# Fitting a nanobody to an acyl carrier protein

The surface this nanobody covers on the acyl carrier protein of *Thermoflexibacter ruber* is a patchwork of helices and loops. It offers both greasy and polar chemistry, with phenylalanines and a valine alongside serines, lysines and glutamates.

Target sequence: MEQILKEFQKVLTQNFFVKPDAVGYTKSFYEDLKLSESEFVAMIAHTENAFHIQIADNEIPKIRRVRDIVKYINQSQMQ

Starting nanobody: QVQLVESGGGSVQAGGSLRLSCAASGQTSSLAVIGWFRQAPGKEREGVAALYLDDGSTYYADSVKGRFTVSLDNAKNTVYLQMNSLKPEDTALYYCAAGPKYVPRTRRDSSNFYWGQGTQVTVSA

The predicted pose of the binder on its target:
Amino acid sequence: MEQILKEFQKVLTQNFFVKPDAVGYTKSFYEDLKLSESEFVAMIAHTENAFHIQIADNEIPKIRRVRDIVKYINQSQMQ
Amino acid sequence: QVQLVESGGGSVQAGGSLRLSCAASGQTSSLAVIGWFRQAPGKEREGVAALYLDDGSTYYADSVKGRFTVSLDNAKNTVYLQMNSLKPEDTALYYCAAGPKYVPRTRRDSSNFYWGQGTQVTVSA
């Protein structure tokens, strides 16, 4: 969980210059991290590539905060 | 509204140095971050270095740490990227990019970054 968060922070910083210390579990992508809708979609794609996972289309609307995507990554990697 | 104008690209031999400049104009007080992306042929665009305007902290991609330095001249509203010990793999189109403090409500469906036109850096072996 902590290692997944650190790796996810790299995705946000490398691709959107989100400050590393601004990325916390409770932060929302739109309200706190201030991603546009197009940047959010790009973030999903970068995350899939970085972690070698696929996020189902029906799960994407449920991803609102950093904890949501970290939980999904963790569950996908435990398989 | 912010305009970004890059300069300083060119060709150098491996081991050489270049300094890129990004002059920012317009409502620059609305910016939270200024930095550099690069895109090599056949690769995805990647962030290289950034300067965060609230506290002056920096970000560097692992591939450039220790070789590249980003800095700001407040008087000229210009961000520099000093590139030392250049390698052929640093060859790319380099873009200055700036992110605003606030996401404009009318631009929810587009990128929030301002982008320059890009400047080519070519490093020969």
């Amino acid at each position: 969980m902590e290692q997944i968060l650190k790796e996810f922070q790299k995705v946000l910083t490398q691709n959107f210059f989100v400050k590393p210390d601004a990325v916390g579990y409770t932060k929302s992508f739109y309200e706190d991290l201030k991603l546009s809708e197009s940047e959010f979609v790009a973030m999903i794609a970068h995350t899939e590539n970085a972690f070698h996972i696929q996020i189902a289309d029906n799960e994407i609307p449920k991803i609102r905060r950093v904890r949501d995507i970290v939980k999904y990554i963790n569950q996908s990697q435990m398989q | 509204q912010v305009q970004l104008v890059e300069s300083g690209g060119g060709s150098v031999q491996a081991g050489g140095s270049l300094r890129l400049s990004c002059a920012a104009s317009g409502q620059t007080s609305s910016l939270a971050v200024i930095g550099w992306f690069r895109q090599a042929p056949g690769k995805e665009r990647e962030g290289v270095a950034a300067l965060y305007l609230d506290d002056g902290s920096t970000y560097y991609a692992d591939s450039v740490k220790g070789r590249f330095t980003v800095s700001l001249d407040n008087a000229k509203n210009t961000v520099y990227l000093q590139m030392n010990s250049l390698k052929p793999e640093d060859t790319a189109l380099y873009y200055c990019a700036a992110g605003p403090k606030y996401v404009p409500r009318t631009r929810r469906d587009s990128s929030n970054f301002y982008w320059g036109q890009g400047t080519q850096v070519t490093v020969s072996a």

All structures and binding effects described here are computed rather than measured. Each candidate is made from the best design so far, the incumbent, and compared with it. Residues are numbered sequentially along each chain, without an antibody scheme, and CDR1, CDR2 and CDR3 are the nanobody's variable loops.

## 1. Valine 33 to threonine, phenylalanine 113 to leucine

These substitutions add a hydroxyl to CDR1 and remove an aromatic ring from CDR3. The starting nanobody cannot be placed reliably on the target, so none of its residues has known partners. Predicted binding is reduced. The candidate's placement is also uncertain, and neither substitution can be blamed alone.

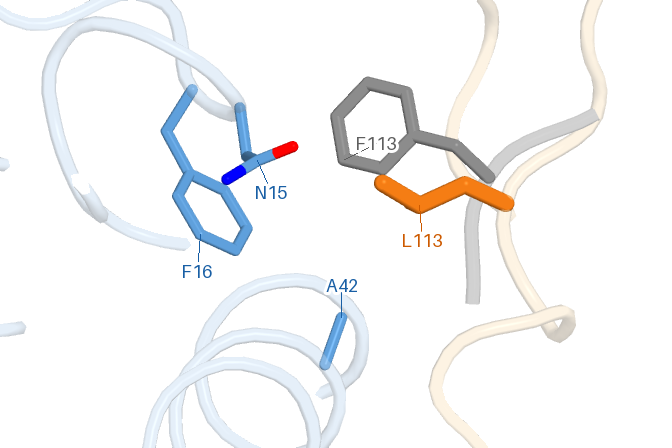
Phenylalanine 113 to leucine, with the old binder overlaid on the new pose, shows the old side chain in gray, the new in orange, and target Asn15, Phe16 and Ala42 in blue. Throughout, dashed lines are the polar contacts of just the one model drawn; the text follows the consensus of the predictions, so the two can differ.

## 2. Aspartate 109 to glutamate, asparagine 112 to glycine

In CDR3, an acidic side chain lengthens and an amide side chain disappears. The pair scores below the incumbent. Glycine may loosen the loop, but there are no dependable contacts to support that idea.

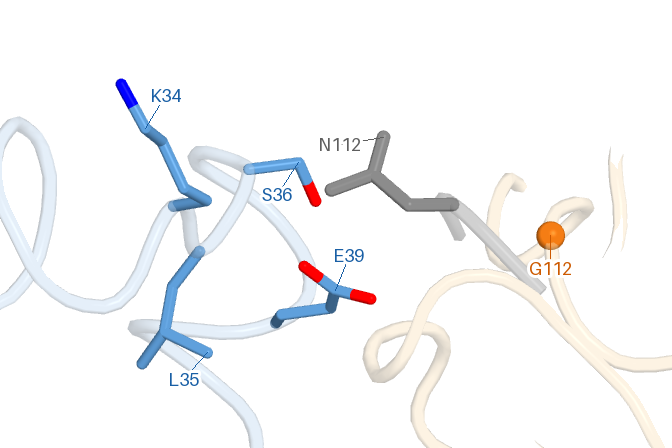
Asparagine 112 to glycine, with target Lys34, Leu35, Ser36 and Glu39.

## 3. Arginine 108 to glutamate

This substitution reverses a charge in CDR3. Predicted binding is essentially unchanged, and the starting design stays. The new glutamate hydrogen-bonds to target Ser38 but lies near target Glu39, so repulsion between the acids may offset the bond.

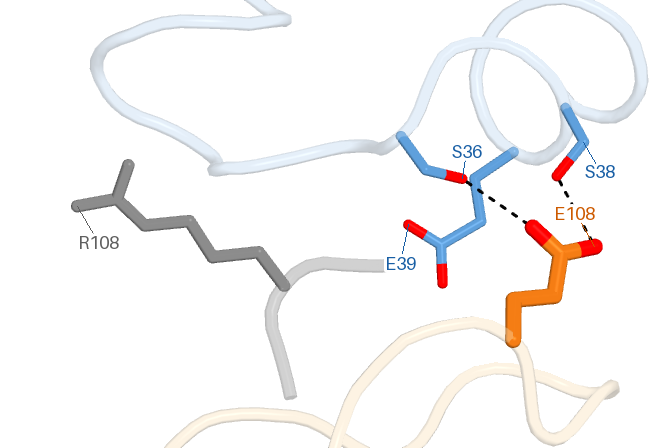
Arginine 108 to glutamate, overlaid in the new pose, with target Ser36, Ser38 and Glu39.

## 4. Arginine 107 to tyrosine

The neighboring CDR3 arginine trades its positive charge for an aromatic ring. The predicted effect is negative, so arginine stays. Without a trustworthy binding geometry, the cause remains open.

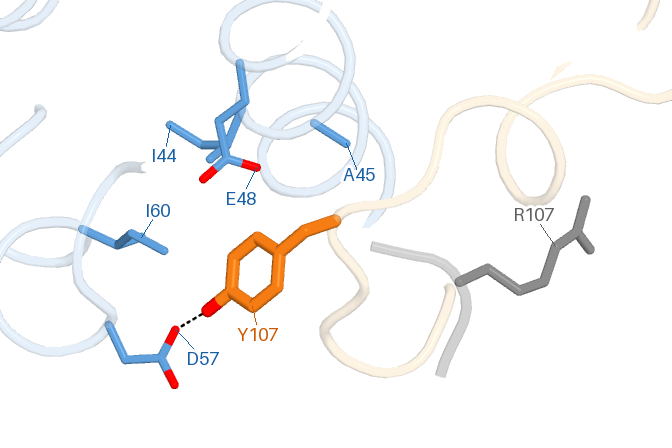
Arginine 107 to tyrosine, overlaid in the new pose, with target Ile44, Ala45, Glu48, Asp57 and Ile60.

## 5. Glycine 35 to serine, tyrosine 59 to phenylalanine

CDR1 gains a small polar side chain while a CDR2 ring loses its hydroxyl. Together they are predicted to diminish binding. The complex is too uncertain to show which matters.

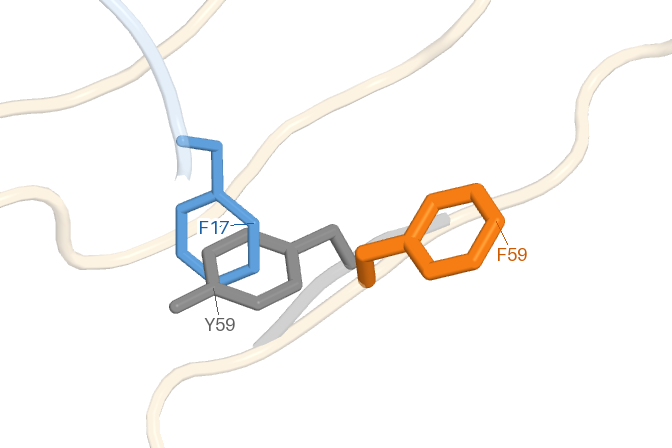
Tyrosine 59 to phenylalanine, overlaid in the new pose, with target Phe17.

## 6. Tyrosine 59 to valine

The same CDR2 tyrosine now changes alone, to a short, branched side chain. This candidate scores below the incumbent. Both replacements tried here remove the hydroxyl, which may be useful, though no reliable contacts confirm it.

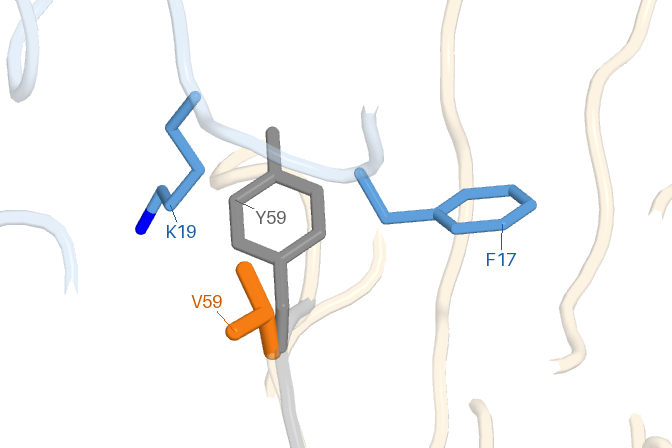
Tyrosine 59 to valine, overlaid in the new pose, with target Phe17 and Lys19.

## 7. Serine 110 to threonine

Threonine keeps this CDR3 hydroxyl and adds a methyl group. The substitution is expected to reduce affinity, leaving the starting design as the incumbent. No settled interface is available to explain why.

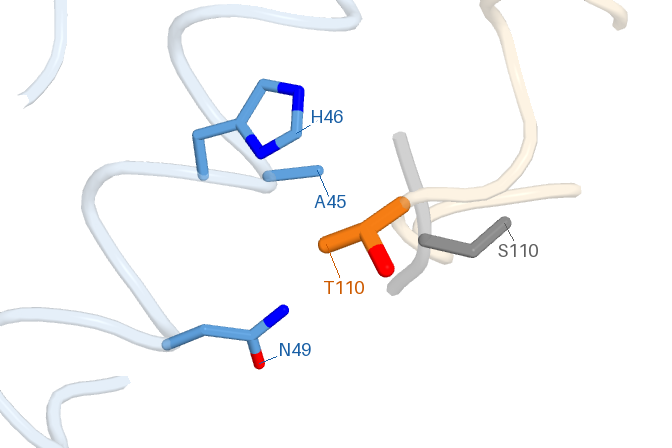
Serine 110 to threonine, overlaid in the new pose, with target Ala45, His46 and Asn49.

## 8. Glycine 99 to arginine

A CDR3 position with no side chain receives a long, positively charged one. Predicted binding is greatly improved, and the candidate becomes the incumbent.

The nanobody now has a defined placement, with its Arg99 forming a salt bridge to target Glu39 and a hydrogen bond to the backbone of target Lys34. Arginine's broad, charged tip can engage several partners at once, which probably anchors the loop in a way glycine cannot.

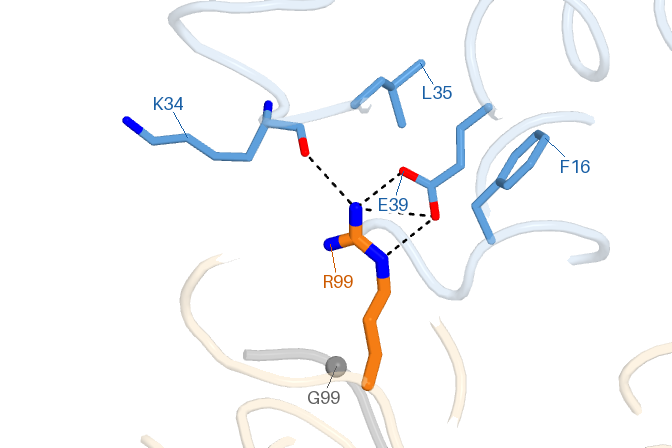
Glycine 99 to arginine, with target Phe16, Lys34, Leu35 and Glu39.

## 9. Phenylalanine 113 to aspartate

In the incumbent, this CDR3 ring rests against target Phe16 and Phe17. Replacing it with a small acid is predicted to diminish binding, so phenylalanine stays.

Aspartate gives up that hydrophobic contact and sits near the like-charged target Glu39, both plausible penalties. Binder Asn112 gains a hydrogen bond to the backbone of target Lys34, but binder Asp62 loses its salt bridge to target Lys10, and binder Arg105 lets go of target Tyr30 and Glu37.

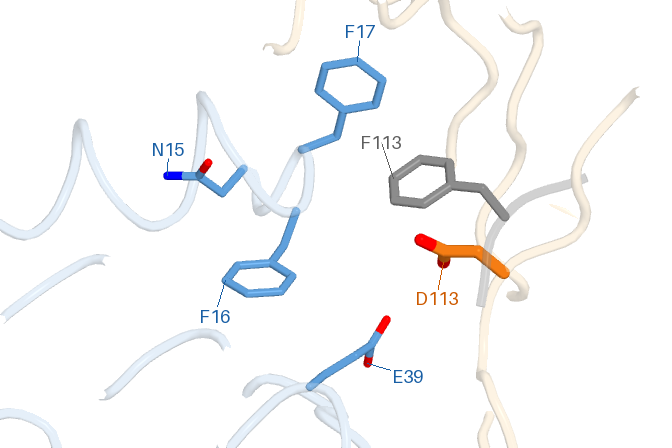
Phenylalanine 113 to aspartate, with target Asn15, Phe16, Phe17 and Glu39.

## 10. Aspartate 54 to leucine

This CDR2 aspartate forms a salt bridge with target Lys19. With leucine in its place, predicted binding is about the same, and the incumbent stands.

Leucine finds no lasting partner, and a backbone hydrogen bond between binder Arg105 and target Glu37 also goes. The salt bridge seems dispensable, perhaps because water competes well for charges at a protein's surface.

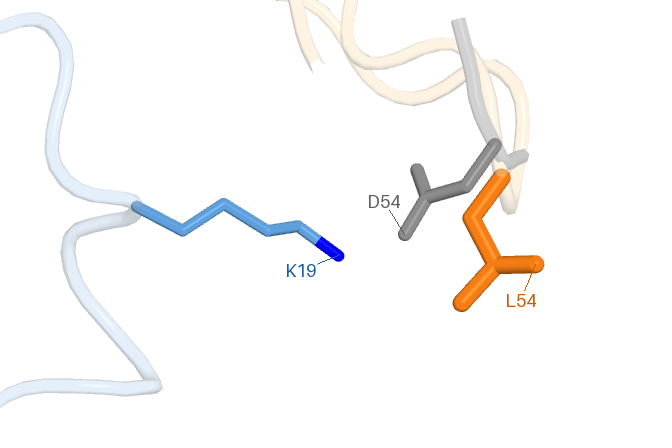
Aspartate 54 to leucine, with target Lys19.

## 11. Asparagine 112 to lysine

The CDR3 asparagine hydrogen-bonds to target Ser36 and Glu39 and nestles against the latter. Lysine scores level with it and is not kept.

The new residue contacts target Ser36, hydrogen-bonds to the backbone of target Lys34, and uses its own backbone to bond with target Glu39. Meanwhile, binder Arg105 loses its interactions with target Tyr30, Glu31 and Glu37. Gains and losses may simply balance.

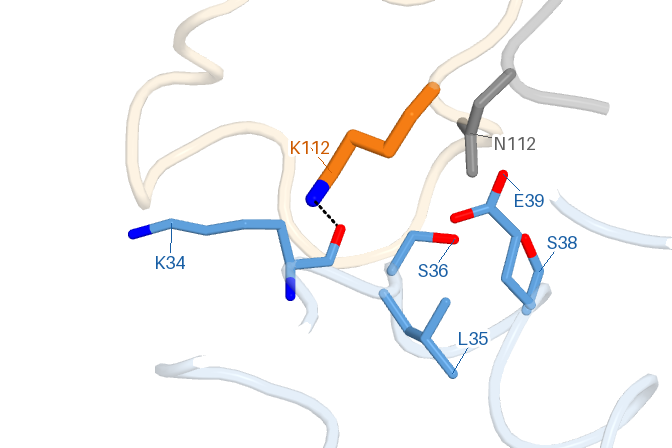
Asparagine 112 to lysine, with target Lys34, Leu35, Ser36, Ser38 and Glu39.

## 12. Asparagine 112 to tyrosine

The same asparagine, partner of target Ser36 and Glu39, now becomes a bulky aromatic residue. Predicted binding is reduced, and asparagine remains.

The nanobody adopts a different pose, with the tyrosine against target Ala42 and Ala45. A rigid ring may not fit a polar site that accommodates compact asparagine or flexible lysine.

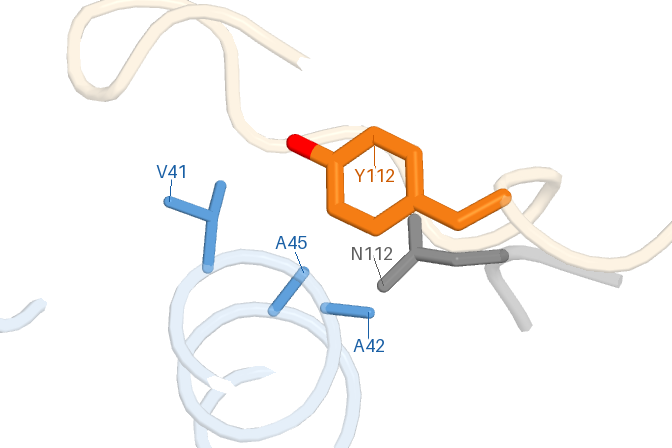
Asparagine 112 to tyrosine, overlaid in the new pose, with target Val41, Ala42 and Ala45.

## 13. Valine 33 to alanine, valine 103 to proline

The first valine, in CDR1, leans on target Phe17, while the second, in CDR3, only grazes target Ser36. The predicted effect of replacing both is positive, making this the new incumbent.

Alanine keeps the Phe17 contact, and proline settles against target Lys34. Binder Arg99 now touches target Phe16 and hydrogen-bonds to its backbone, and the backbone of binder Ser110 bonds to target Ser38. In exchange, binder Tyr59 leaves target Phe17, and binder Arg105 leaves target Tyr30 and Glu37. Alanine may make room while proline stiffens the loop, but their contributions cannot be separated.

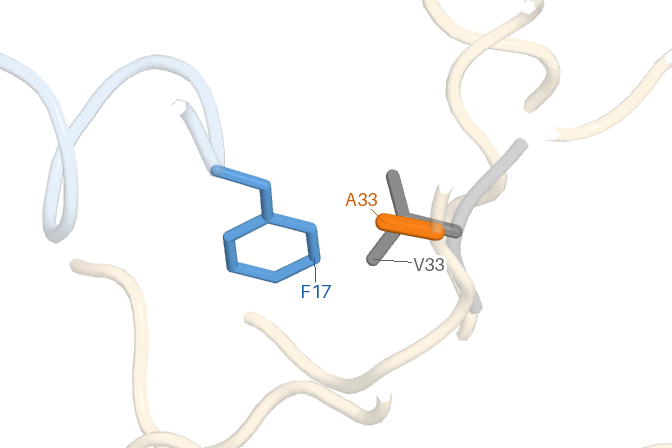
Valine 33 to alanine, with target Phe17.

## 14. Tyrosine 102 to glutamate

This CDR3 tyrosine lies against target Lys34. Substituting glutamate leaves predicted binding essentially unchanged, so tyrosine stays. The acid forms a salt bridge with the same lysine, whose greasy stem and charged tip apparently suit either partner.

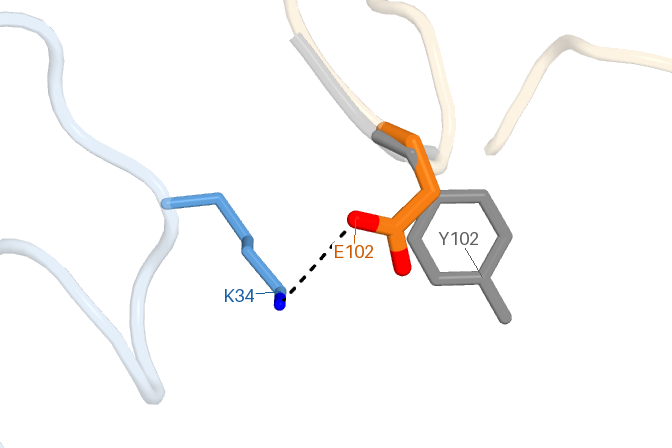
Tyrosine 102 to glutamate, with target Lys34.

## 15. Tyrosine 52 to phenylalanine, serine 111 to proline

The CDR2 tyrosine covers target Phe17, Val18 and Lys19 and hydrogen-bonds to the Phe17 backbone. The CDR3 serine brushes target Ser38 and Glu39. Changing both makes no appreciable difference to predicted binding, and neither is carried forward.

Phenylalanine keeps the ring contacts without the hydrogen bond, and proline touches the target only lightly. Elsewhere, binder Gly47 replaces binder Glu46 in bonding to target Gln14, binder Arg99 reaches target Phe17, and binder Ser110 loses its bond to target Ser38. The ring at position 52 probably matters more than its hydroxyl.

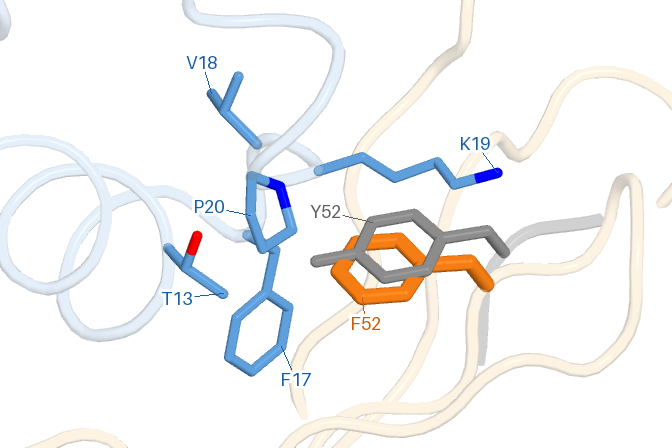
Tyrosine 52 to phenylalanine, with target Thr13, Phe17, Val18, Lys19 and Pro20.

## 16. Proline 100 to serine

This CDR3 proline follows binder Arg99 and has no consistent contact with the target. Serine is predicted to boost binding, and the candidate takes over as incumbent.

Serine has no steady partner either, so direct contacts do not explain the gain. A freer backbone may let the loop settle differently. Binder Pro104 now meets target Ser36, and binder Arg107 rests on target Tyr30 and forms a salt bridge with target Glu31. Binder Glu46 loses its bond to target Gln14, and binder Asn112 sits less snugly against target Glu39.

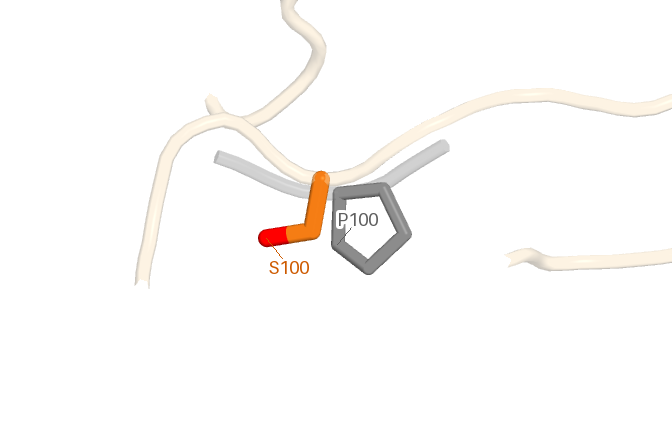
Proline 100 to serine, with no target residue near enough to draw.

## 17. Phenylalanine 113 to leucine

The CDR3 ring that touches target Phe16 and Phe17 again becomes leucine, this time alone. The candidate scores about the same as the incumbent, which is retained.

Leucine holds on to target Phe16 only. Binder Tyr52 and Arg99 gain contacts with target Pro20 and Val18, respectively, while binder Asp55 approaches the like-charged target Asp21. Set beside the aspartate result, this suggests that position 113 needs hydrophobicity more than aromaticity.

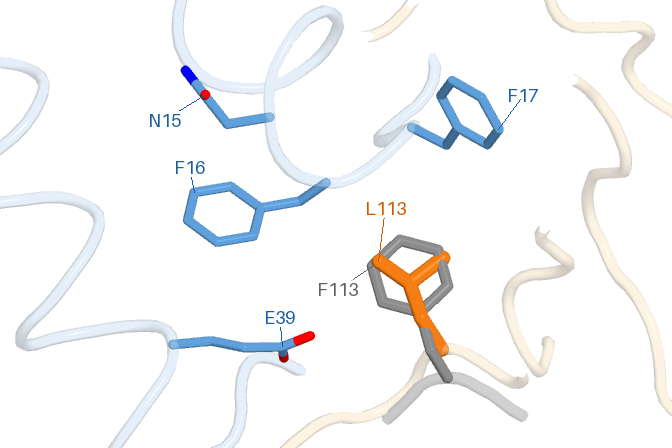
Phenylalanine 113 to leucine, with target Asn15, Phe16, Phe17 and Glu39.

## What this target wants from a binder

The best design is candidate 16, which carries valine 33 to alanine, glycine 99 to arginine, proline 100 to serine and valine 103 to proline. Its predicted binding is far above that of the start, although confidence in the modelled interface is only moderate.

Final nanobody: QVQLVESGGGSVQAGGSLRLSCAASGQTSSLAAIGWFRQAPGKEREGVAALYLDDGSTYYADSVKGRFTVSLDNAKNTVYLQMNSLKPEDTALYYCAARSKYPPRTRRDSSNFYWGQGTQVTVSA

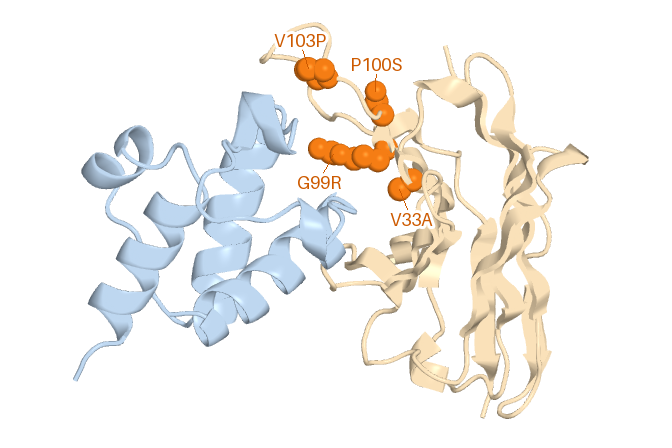
The whole final complex, with the target in pale blue, the binder in pale orange and side chains that differ from the start as orange spheres.

Above all, the predictions favor arginine at binder position 99, where it pairs with target Glu39 and bonds to the backbones of target Phe16 and Lys34. They also favor hydrophobic cover for target Phe17, supplied by binder Ala33, Phe37, Ala50, Tyr52 and Phe113, the last of which also covers target Phe16. Phenylalanine appears acceptable at 52, as does leucine at 113.

Along target Ser36, Ser38 and Glu39, the favored design uses small polar residues at binder positions 109 to 112, bonding largely through their backbones. Binder Arg107 meets target Tyr30 and Glu31, and binder prolines 103 and 104 lie against target Lys34. Serine is preferred to proline at binder position 100, possibly for the freedom it gives the loop.

The predictions argue against an acid at binder position 113 or a bulky ring at 112. They offer little reward for salt bridges from positions 54 or 102, where uncharged side chains do about as well.